Engineer: The target is a bacterial BrnT family toxin: MKRQSDFEWDSEKDKSNQKKHGVSFALAQLAFLDEHRVILEDLEHSRDEKRYYCLGRIADGIMTVRFTYRQDKIKIIGAGYWRKGKQIYERENKIHG

The starting binder is an antibody Fv: VH: QVQLVQSGAEVKKPGASVKVSCKASGYTFTSYGINWMRQAPGQGLEWMGWINPVNGSTTYADKFQGRVTFTLDTSISTAYMELSRLRSDDTAVYYCARARQLVAGQVILKWGQGTLVTVSS VL: DVVMTQSPLSLPVTLGQPASISCRSSQSLLHSKGMTYLHWYLQKPGQSPQLLIYLAPVEGWGVPDRFSGSGSGTDFTLKISRVEAEDVGVYYCMQSNQYPLTFGQGTKLEIK

Computed backbone of the complex, before any changes:
């Protein structure tokens, strides 16, 4: 029985992200479970298609996930634990960190 | 801020139907699936199925197939569960809950407050 | 169906002491993508269930640090390092690896 998913990604980009940043896109999905997540538009990379960051807490920290919307799905295009994203998340949620 | 507010308690006779509503607020309704569970008095939790609010597709647990129907009214961010041909052993608290559909599985997150349905002669 | 078996079903605990709840699944919960779809919920008296732990070890938002989840495959454990009065309720494990989604029988934690 196939499950319907809110997420999709390119398998080659997932492999590249794991090599480069040590994070799988399967793990990156979890940032979207954080009810206090912060969504920002990535103005620098929004060209033909609008791109966004999701800043969300996962057990090990605040993950930054780059994504775009494709119809009714979230397409993950990059992910990592970046200091700038953590700082924004903490400021928007009034957390000292 | 995220809320799932269910309709009030109901008392039904065997053979009747019940329709429970679940009104969502505080999030984009079409971003999360709606699951339905029930809990008979003094007993554990039982999953009944879920509905995708984007396209209305449903998955029912086999036990309820043919008796339960999930529907939506996206204009008012509301999900419905209708259970027909009620029996006394359908007496339970019925819960809606929102879920995130991950690749290969889902996580059930916020639950509604529950709706007691009592089926008695 | 995947059968989820909790132990113990009744857990009286002294305030400030640790508590441990076991959950065993009849089939492995490790998915092909490496995720383990095992979750823990707390149902406090008179309330609806609340998510505590998801995907085996991941704590939900706002969950106290004294709660931790562990395990893989078929054997899972929820631990409370120091039980507080607000921890009273029924704890459920649940798998979302296969349809139908199934819950354990529940473990009732009480202060003795």
């Amino acid at each position: 029985m196939k499950r319907q998913s809110d997420f999709e990604w390119d398998s080659e980009k997932d492999k590249s992200n794991q090599k480069k940043h040590g994070v799988s896109f399967a793990l990156a999905q979890l940032a979207f479970l954080d009810e206090h997540r912060v969504i920002l538009e990535d103005l620098e990379h929004s060209r033909d298609e609008k791109r966004y960051y999701c800043l969300g807490r996962i057990a090990d920290g605040i993950m930054t996930v780059r994504f775009t919307y494709r119809q009714d799905k979230i397409k993950i295009i990059g992910a990592g634990y970046w200091r700038k994203g953590k700082q924004i998340y903490e400021r928007e949620n009034k957390i000292h960190g | 801020q995220v809320q799932l507010v269910q309709s009030g308690a109901e008392v039904k006779k065997p053979g009747a139907s019940v329709k429970v509503s679940c009104k969502a607020s505080g999030y984009t309704f079409t971003s999360y699936g709606i699951n339905w569970m029930r809990q008979a008095p003094g007993q554990g939790l039982e999953w009944m199925g879920w509905i995708n609010p984007v396209n209305g597709s449903t998955t029912y647990a086999d036990k309820f197939q043919g008796r339960v129907t999930f529907t939506l009214d996206t204009s008012i961010s509301t999900a419905y569960m209708e259970l027909s041909r009620l029996r006394s052993d359908d007496t339970a608290v019925y819960y809606c809950a929102r879920a995130r559909q991950l690749v290969a599985g889902q996580v059930i997150l916020k639950w509604g407050q529950g709706t007691l349905v009592t089926v008695s002669s | 169906d995947v059968v989820m078996t909790q132990s113990p079903l009744s857990l009286p605990v002294t305030l400030g002491q640790p508590a441990s709840i076991s959950c065993r699944s009849s089939q492995s919960l490790l998915h092909s993508k490496g995720m383990t779809y095992l979750h823990w919920y707390l149902q406090k008296p008179g309330q609806s269930p609340q998510l505590l732990i998801y995907l085996a070890p991941v704590e939900g938002w706002g969950v106290p640090d004294r709660f931790s989840g562990s395990g893989s495959g078929t054997d899972f454990t929820l631990k409370i390092s120091r039980v507080e009065a607000e921890d009273v309720g029924v704890y459920y494990c649940m798998q979302s690896n296969q349809y139908p989604l199934t819950f354990g029988q529940g473990t009732k934690l009480e202060i003795k």

Where do they meet?

Analyst: Heavy CDR-H3 lies against target Ser5, Asp6, Phe7 and Trp9, while the light chain covers a target helix bearing Ala26, Leu30 and Leu33. Numbering is sequential along each chain. Every structure and binding outcome here is computed, not measured.

Engineer: The first candidate changes heavy glutamine 101 to proline and heavy valine 103 to leucine. What happens?

Analyst: Heavy Gln101 pairs its backbone with target Asp6, and heavy Val103 rests against target Phe7, Trp9 and Gln29. The pair is predicted to impair binding severely. No reliable pose emerges. Proline lacks a backbone NH and could disrupt that pairing, but neither mutation is isolated.

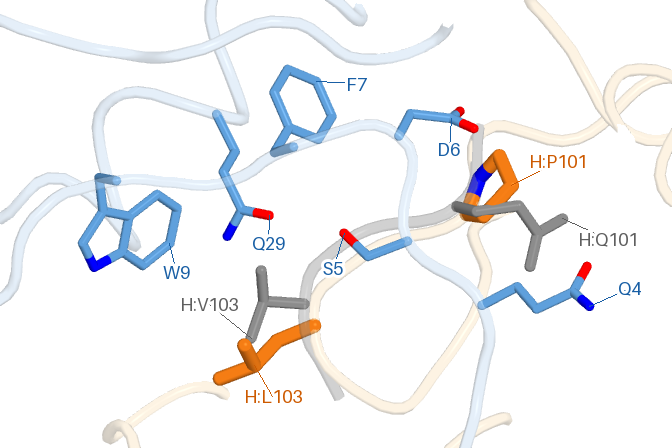
Heavy glutamine 101 to proline and valine 103 to leucine, overlaid on the earlier pose, with old side chains gray, new ones orange and target residues, including Asp6 and Phe7, blue. These views use one predicted model apiece and draw its polar contacts as dashes; the discussion ignores those that don't recur across predictions.

Engineer: And light methionine 35 to leucine?

Analyst: This CDR-L1 methionine touches target Ala26 and Leu30. The mutation is expected to help greatly, and this candidate becomes the incumbent. Leucine keeps the Ala26 contact, while light Trp61 gains contact with target Leu33 and a hydrogen bond to target Arg57's backbone. A less flexible hydrophobic side chain may seat better against the helix.

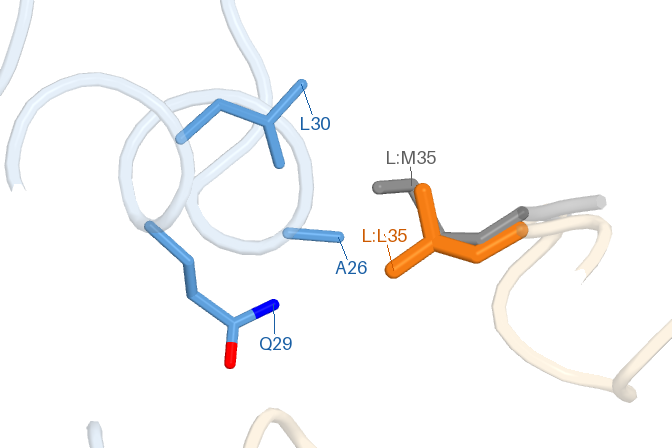
Light methionine 35 to leucine, beside target Ala26, Gln29 and Leu30.

Engineer: What about heavy glutamine 101 to asparagine with heavy valine 107 to isoleucine?

Analyst: The glutamine lies against target Ser5 and Asp6, the valine against target Leu33. Together the mutations are expected to hurt badly. Asparagine keeps the backbone bonds but loses packing against Asp6, and isoleucine still meets Leu33. Lost packing or added bulk could be responsible.

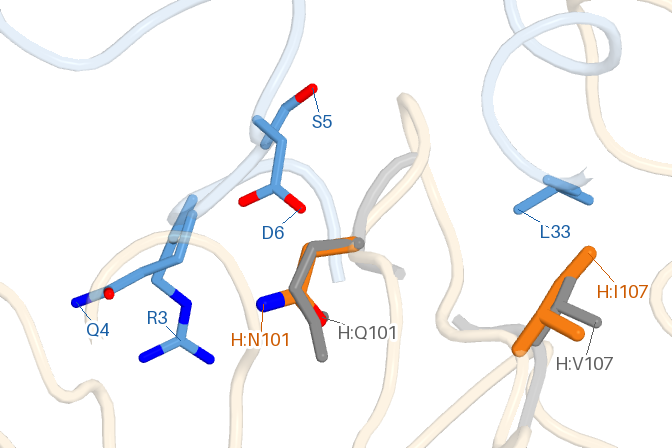
Heavy glutamine 101 to asparagine and valine 107 to isoleucine, with target Ser5, Asp6 and Leu33.

Engineer: Heavy arginine 100 to leucine, plus light tryptophan 61 to isoleucine?

Analyst: The arginine forms a salt bridge with target Asp6 and touches Phe7 and Leu33. The tryptophan contacts target Leu33, Asp34 and Arg57. Replacing both is predicted to impair binding sharply. The complex cannot be placed with confidence, perhaps because a charge pair and broad aromatic packing disappear together.

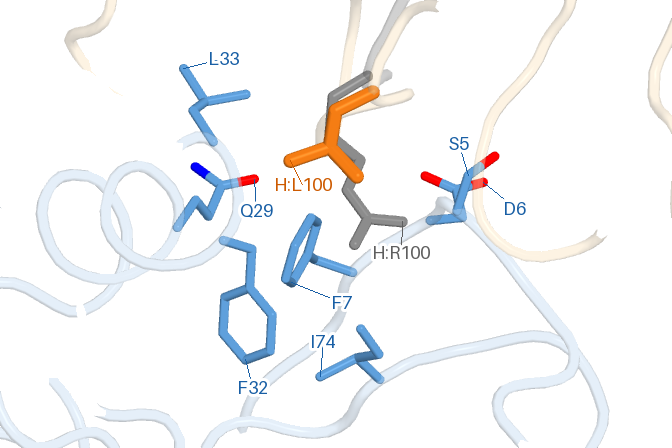
Heavy arginine 100 to leucine, near target Asp6, Phe7 and Leu33.

Engineer: How does light valine 58 to tyrosine fare?

Analyst: This CDR-L2 valine only grazes target Leu30, Ile58 and Ala59. Tyrosine is predicted to improve binding and joins the incumbent. It packs against all three and target Leu27, so the ring probably fills space that valine leaves open.

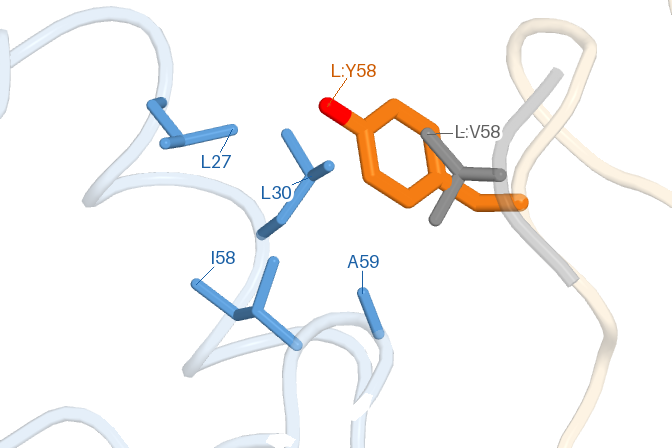
Light valine 58 to tyrosine, with target Leu27, Leu30, Ile58 and Ala59.

Engineer: Heavy valine 54 to arginine, together with light asparagine 97 to leucine?

Analyst: The valine, in CDR-H2, touches target Asp72, while the asparagine, in CDR-L3, has no stable contact. This candidate is expected to help, and both mutations carry forward. Arginine keeps that contact, adding a salt bridge to target Asp6 and a hydrogen bond to Ser5's backbone. The leucine's backbone bonds to target Arg3. Positive charge plausibly suits the two aspartates, though either mutation could contribute.

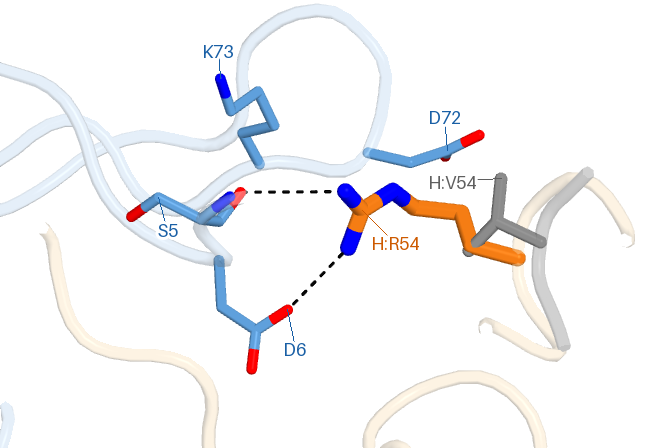
Heavy valine 54 to arginine, among target Ser5, Asp6, Asp72 and Lys73.

Engineer: What of heavy serine 31 to lysine and heavy arginine 98 to lysine?

Analyst: The serine, in CDR-H1, brushes target Asp6, and the arginine forms a salt bridge with target Glu35. Predicted binding hardly changes, so the incumbent stays. Both lysines make only marginal contact, suggesting that the Glu35 bridge is dispensable.

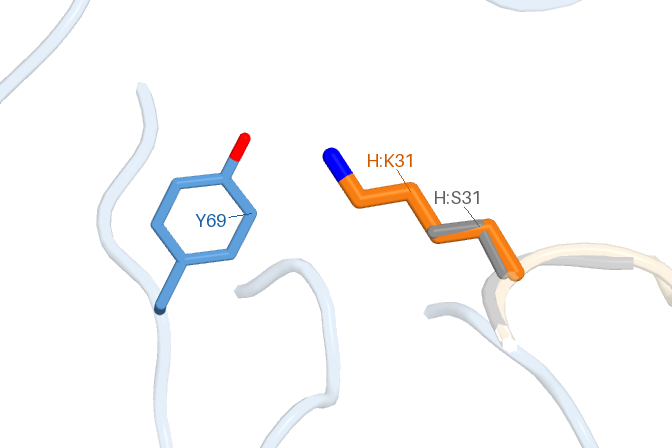
Heavy serine 31 to lysine, near target Tyr69.

Engineer: Light leucine 35 to serine with light tyrosine 54 to glutamine?

Analyst: The leucine now covers target Ala26 and Leu30, and the framework tyrosine covers target Leu30 and Leu33. These mutations are expected to hurt. Serine scarcely reaches Ala26, and glutamine retains only Leu33. Smaller polar side chains probably leave Leu30 less well buried.

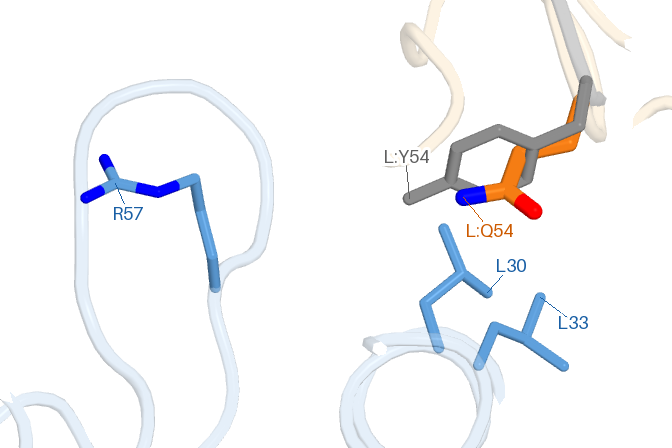
Light tyrosine 54 to glutamine, with target Leu30, Leu33 and Arg57.

Engineer: And light glutamate 59 to arginine?

Analyst: This CDR-L2 glutamate has no lasting target contact. Reversing its charge is expected to make little difference, and the incumbent stands. Arginine finds no partner either, which likely explains the indifference.

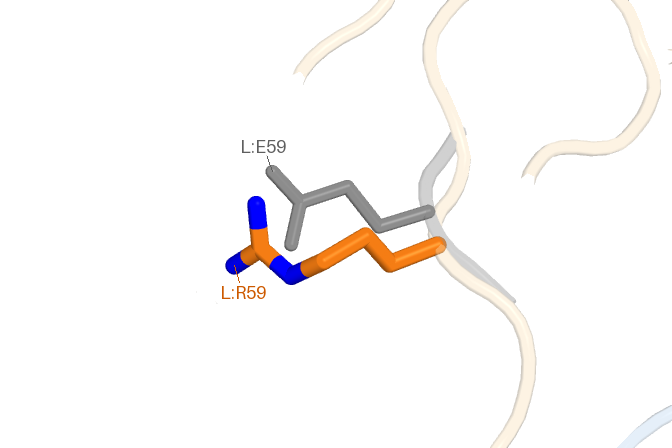
Light glutamate 59 to arginine, with no target residue close enough to draw.

Engineer: What does heavy leucine 102 to tyrosine do?

Analyst: The leucine sits against target Phe7 and Gln29. Tyrosine is predicted to impair binding greatly. It keeps both contacts and adds target Leu30, so the contacts do not explain the loss. The ring may be too bulky here.

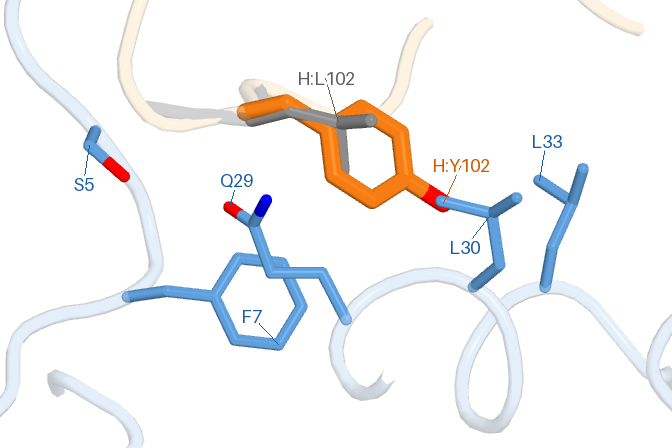
Heavy leucine 102 to tyrosine, beside target Phe7, Gln29 and Leu30.

Engineer: Heavy asparagine 55 to serine, with heavy valine 103 to threonine?

Analyst: The asparagine hydrogen-bonds to target Gln4. The valine touches target Phe7 and Trp9, and its backbone bonds to Gln29. Binding is predicted to stay about level, and neither mutation is kept. All those contacts persist, presumably because serine also hydrogen-bonds and threonine resembles valine in shape.

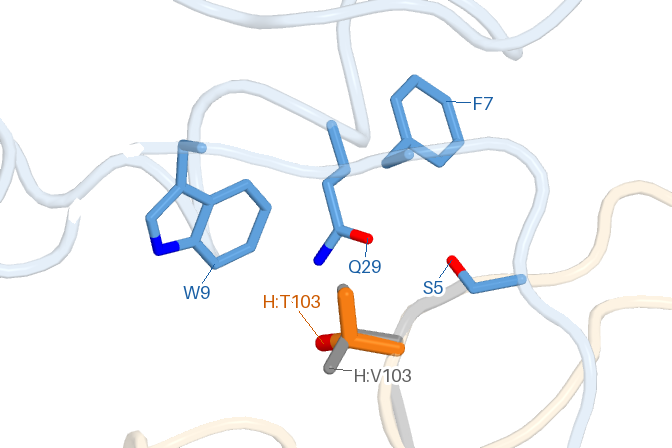
Heavy valine 103 to threonine, with target Phe7, Trp9 and Gln29.

Engineer: How about heavy serine 57 to glycine and heavy valine 103 to phenylalanine?

Analyst: The serine also bonds to target Gln4, and the valine meets target Phe7, Trp9 and Gln29. The candidate is expected neither to help nor to hurt, leaving the incumbent in place. Glycine loses the bond, while phenylalanine gives up Phe7 but keeps Trp9 and Gln29. A new backbone bond from heavy Leu102 to target Ser5 may compensate.

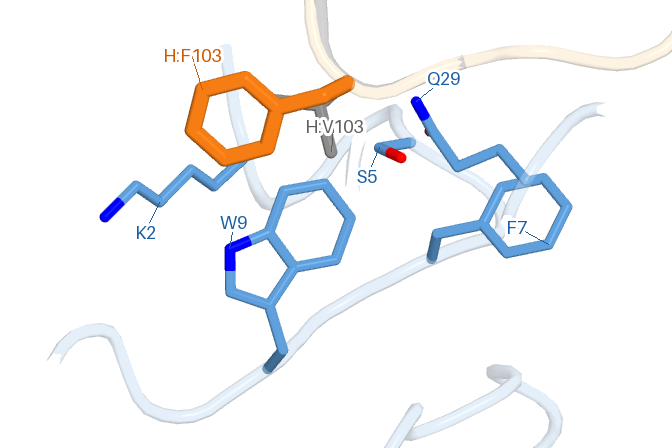
Heavy valine 103 to phenylalanine, with target Ser5, Phe7, Trp9 and Gln29.

Engineer: And heavy serine 31 to lysine alone?

Analyst: The serine only skims target Asp6. Predicted binding is essentially unchanged, so the mutation is dropped. Lysine merely brushes target Asp6 and Tyr69, apparently too peripheral to matter.

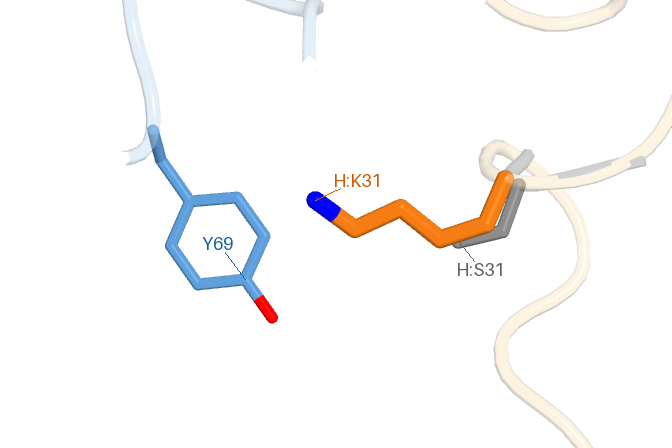
Heavy serine 31 to lysine, shown with target Tyr69.

Engineer: Heavy glutamine 101 to valine, plus light lysine 33 to aspartate?

Analyst: The glutamine lies along target Ser5 and Asp6, and the CDR-L1 lysine hardly reaches target Ala26. This pair is predicted to improve binding and enters the incumbent. Valine preserves the packing and backbone bonds, and aspartate settles against Ala26. Valine may favor an extended backbone better than proline or asparagine does, but each comes with a second mutation, so the credit is uncertain.

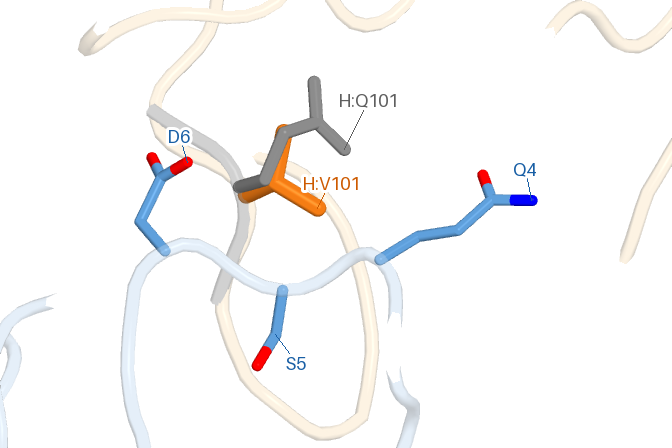
Heavy glutamine 101 to valine, alongside target Gln4, Ser5 and Asp6.

Engineer: What about light leucine 55 to glutamate?

Analyst: This CDR-L2 leucine leans on target Leu30. The mutation is expected to hurt. Glutamate still touches Leu30, but placing a charge against that hydrophobic surface probably costs favorable contact with water.

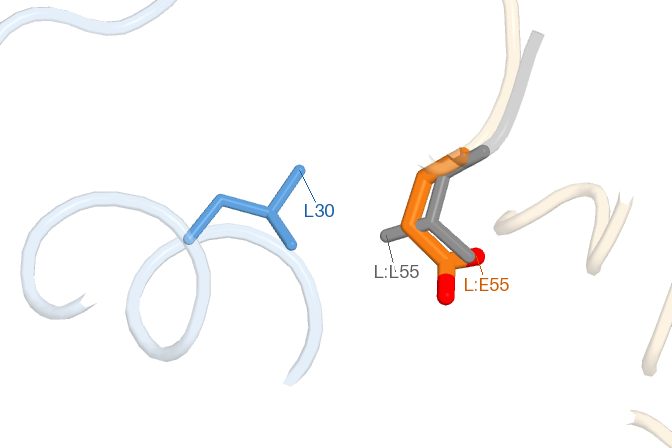
Light leucine 55 to glutamate, beside target Leu30.

Engineer: And heavy threonine 59 to aspartate?

Analyst: This CDR-H2 threonine grazes target Gln4. No appreciable change in binding is predicted, and the incumbent holds. Aspartate only skims target Met1, suggesting another peripheral position.

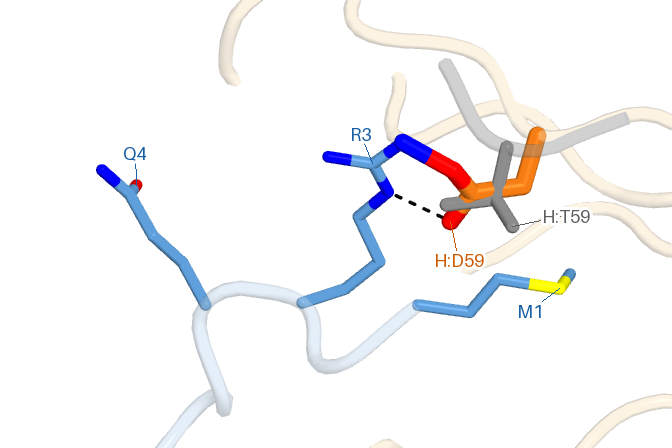
Heavy threonine 59 to aspartate, near target Met1, Arg3 and Gln4.

Engineer: Which candidate is best overall?

Analyst: The one carrying heavy Arg54 and Val101 with light Asp33, Leu35, Tyr58 and Leu97. Together these are predicted to improve binding greatly over the start, with a confidently modelled interface. Its sequence is: VH: QVQLVQSGAEVKKPGASVKVSCKASGYTFTSYGINWMRQAPGQGLEWMGWINPRNGSTTYADKFQGRVTFTLDTSISTAYMELSRLRSDDTAVYYCARARVLVAGQVILKWGQGTLVTVSS VL: DVVMTQSPLSLPVTLGQPASISCRSSQSLLHSDGLTYLHWYLQKPGQSPQLLIYLAPYEGWGVPDRFSGSGSGTDFTLKISRVEAEDVGVYYCMQSLQYPLTFGQGTKLEIK

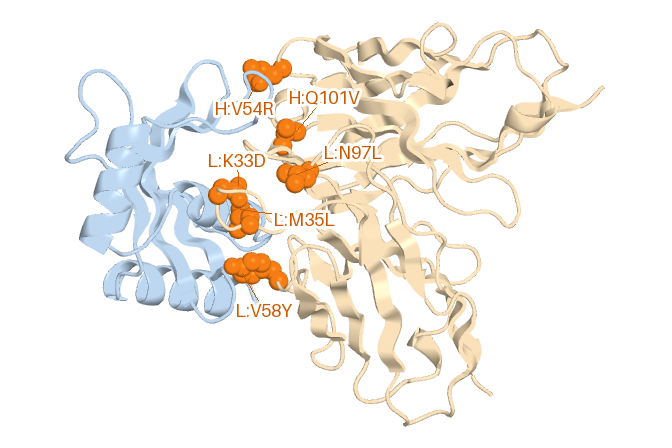
The final complex, with the target pale blue, the binder pale orange and side chains that differ from the start as orange spheres.

Engineer: So what does this target want from a binder?

Analyst: The predictions favor hydrophobic cover for the target helix from Ala26 to Leu33, supplied by light Leu35, Tyr54, Leu55 and Tyr58. Single mutations support the two leucines and Tyr58.

They also favor a CDR-H3 that follows target Ser5 to Phe7, with heavy Val101 pairing its backbone to target Asp6 and heavy Leu102 against target Phe7. Heavy Arg100 supplies a salt bridge to Asp6. Heavy Arg54 bonds to the nearby target backbone, although its own bridge is absent from the final model. The evidence for both arginines and Val101 comes from paired mutations.

Heavy 31 and 59 and light 59 appear tolerant, and heavy 103 accepts threonine or phenylalanine in the pairs tried. The predictions argue against charge at light 55, smaller polar residues over target Leu30 and tyrosine at heavy 102. Less certainly, they disfavor proline or asparagine at heavy 101 and the loss of heavy Arg100.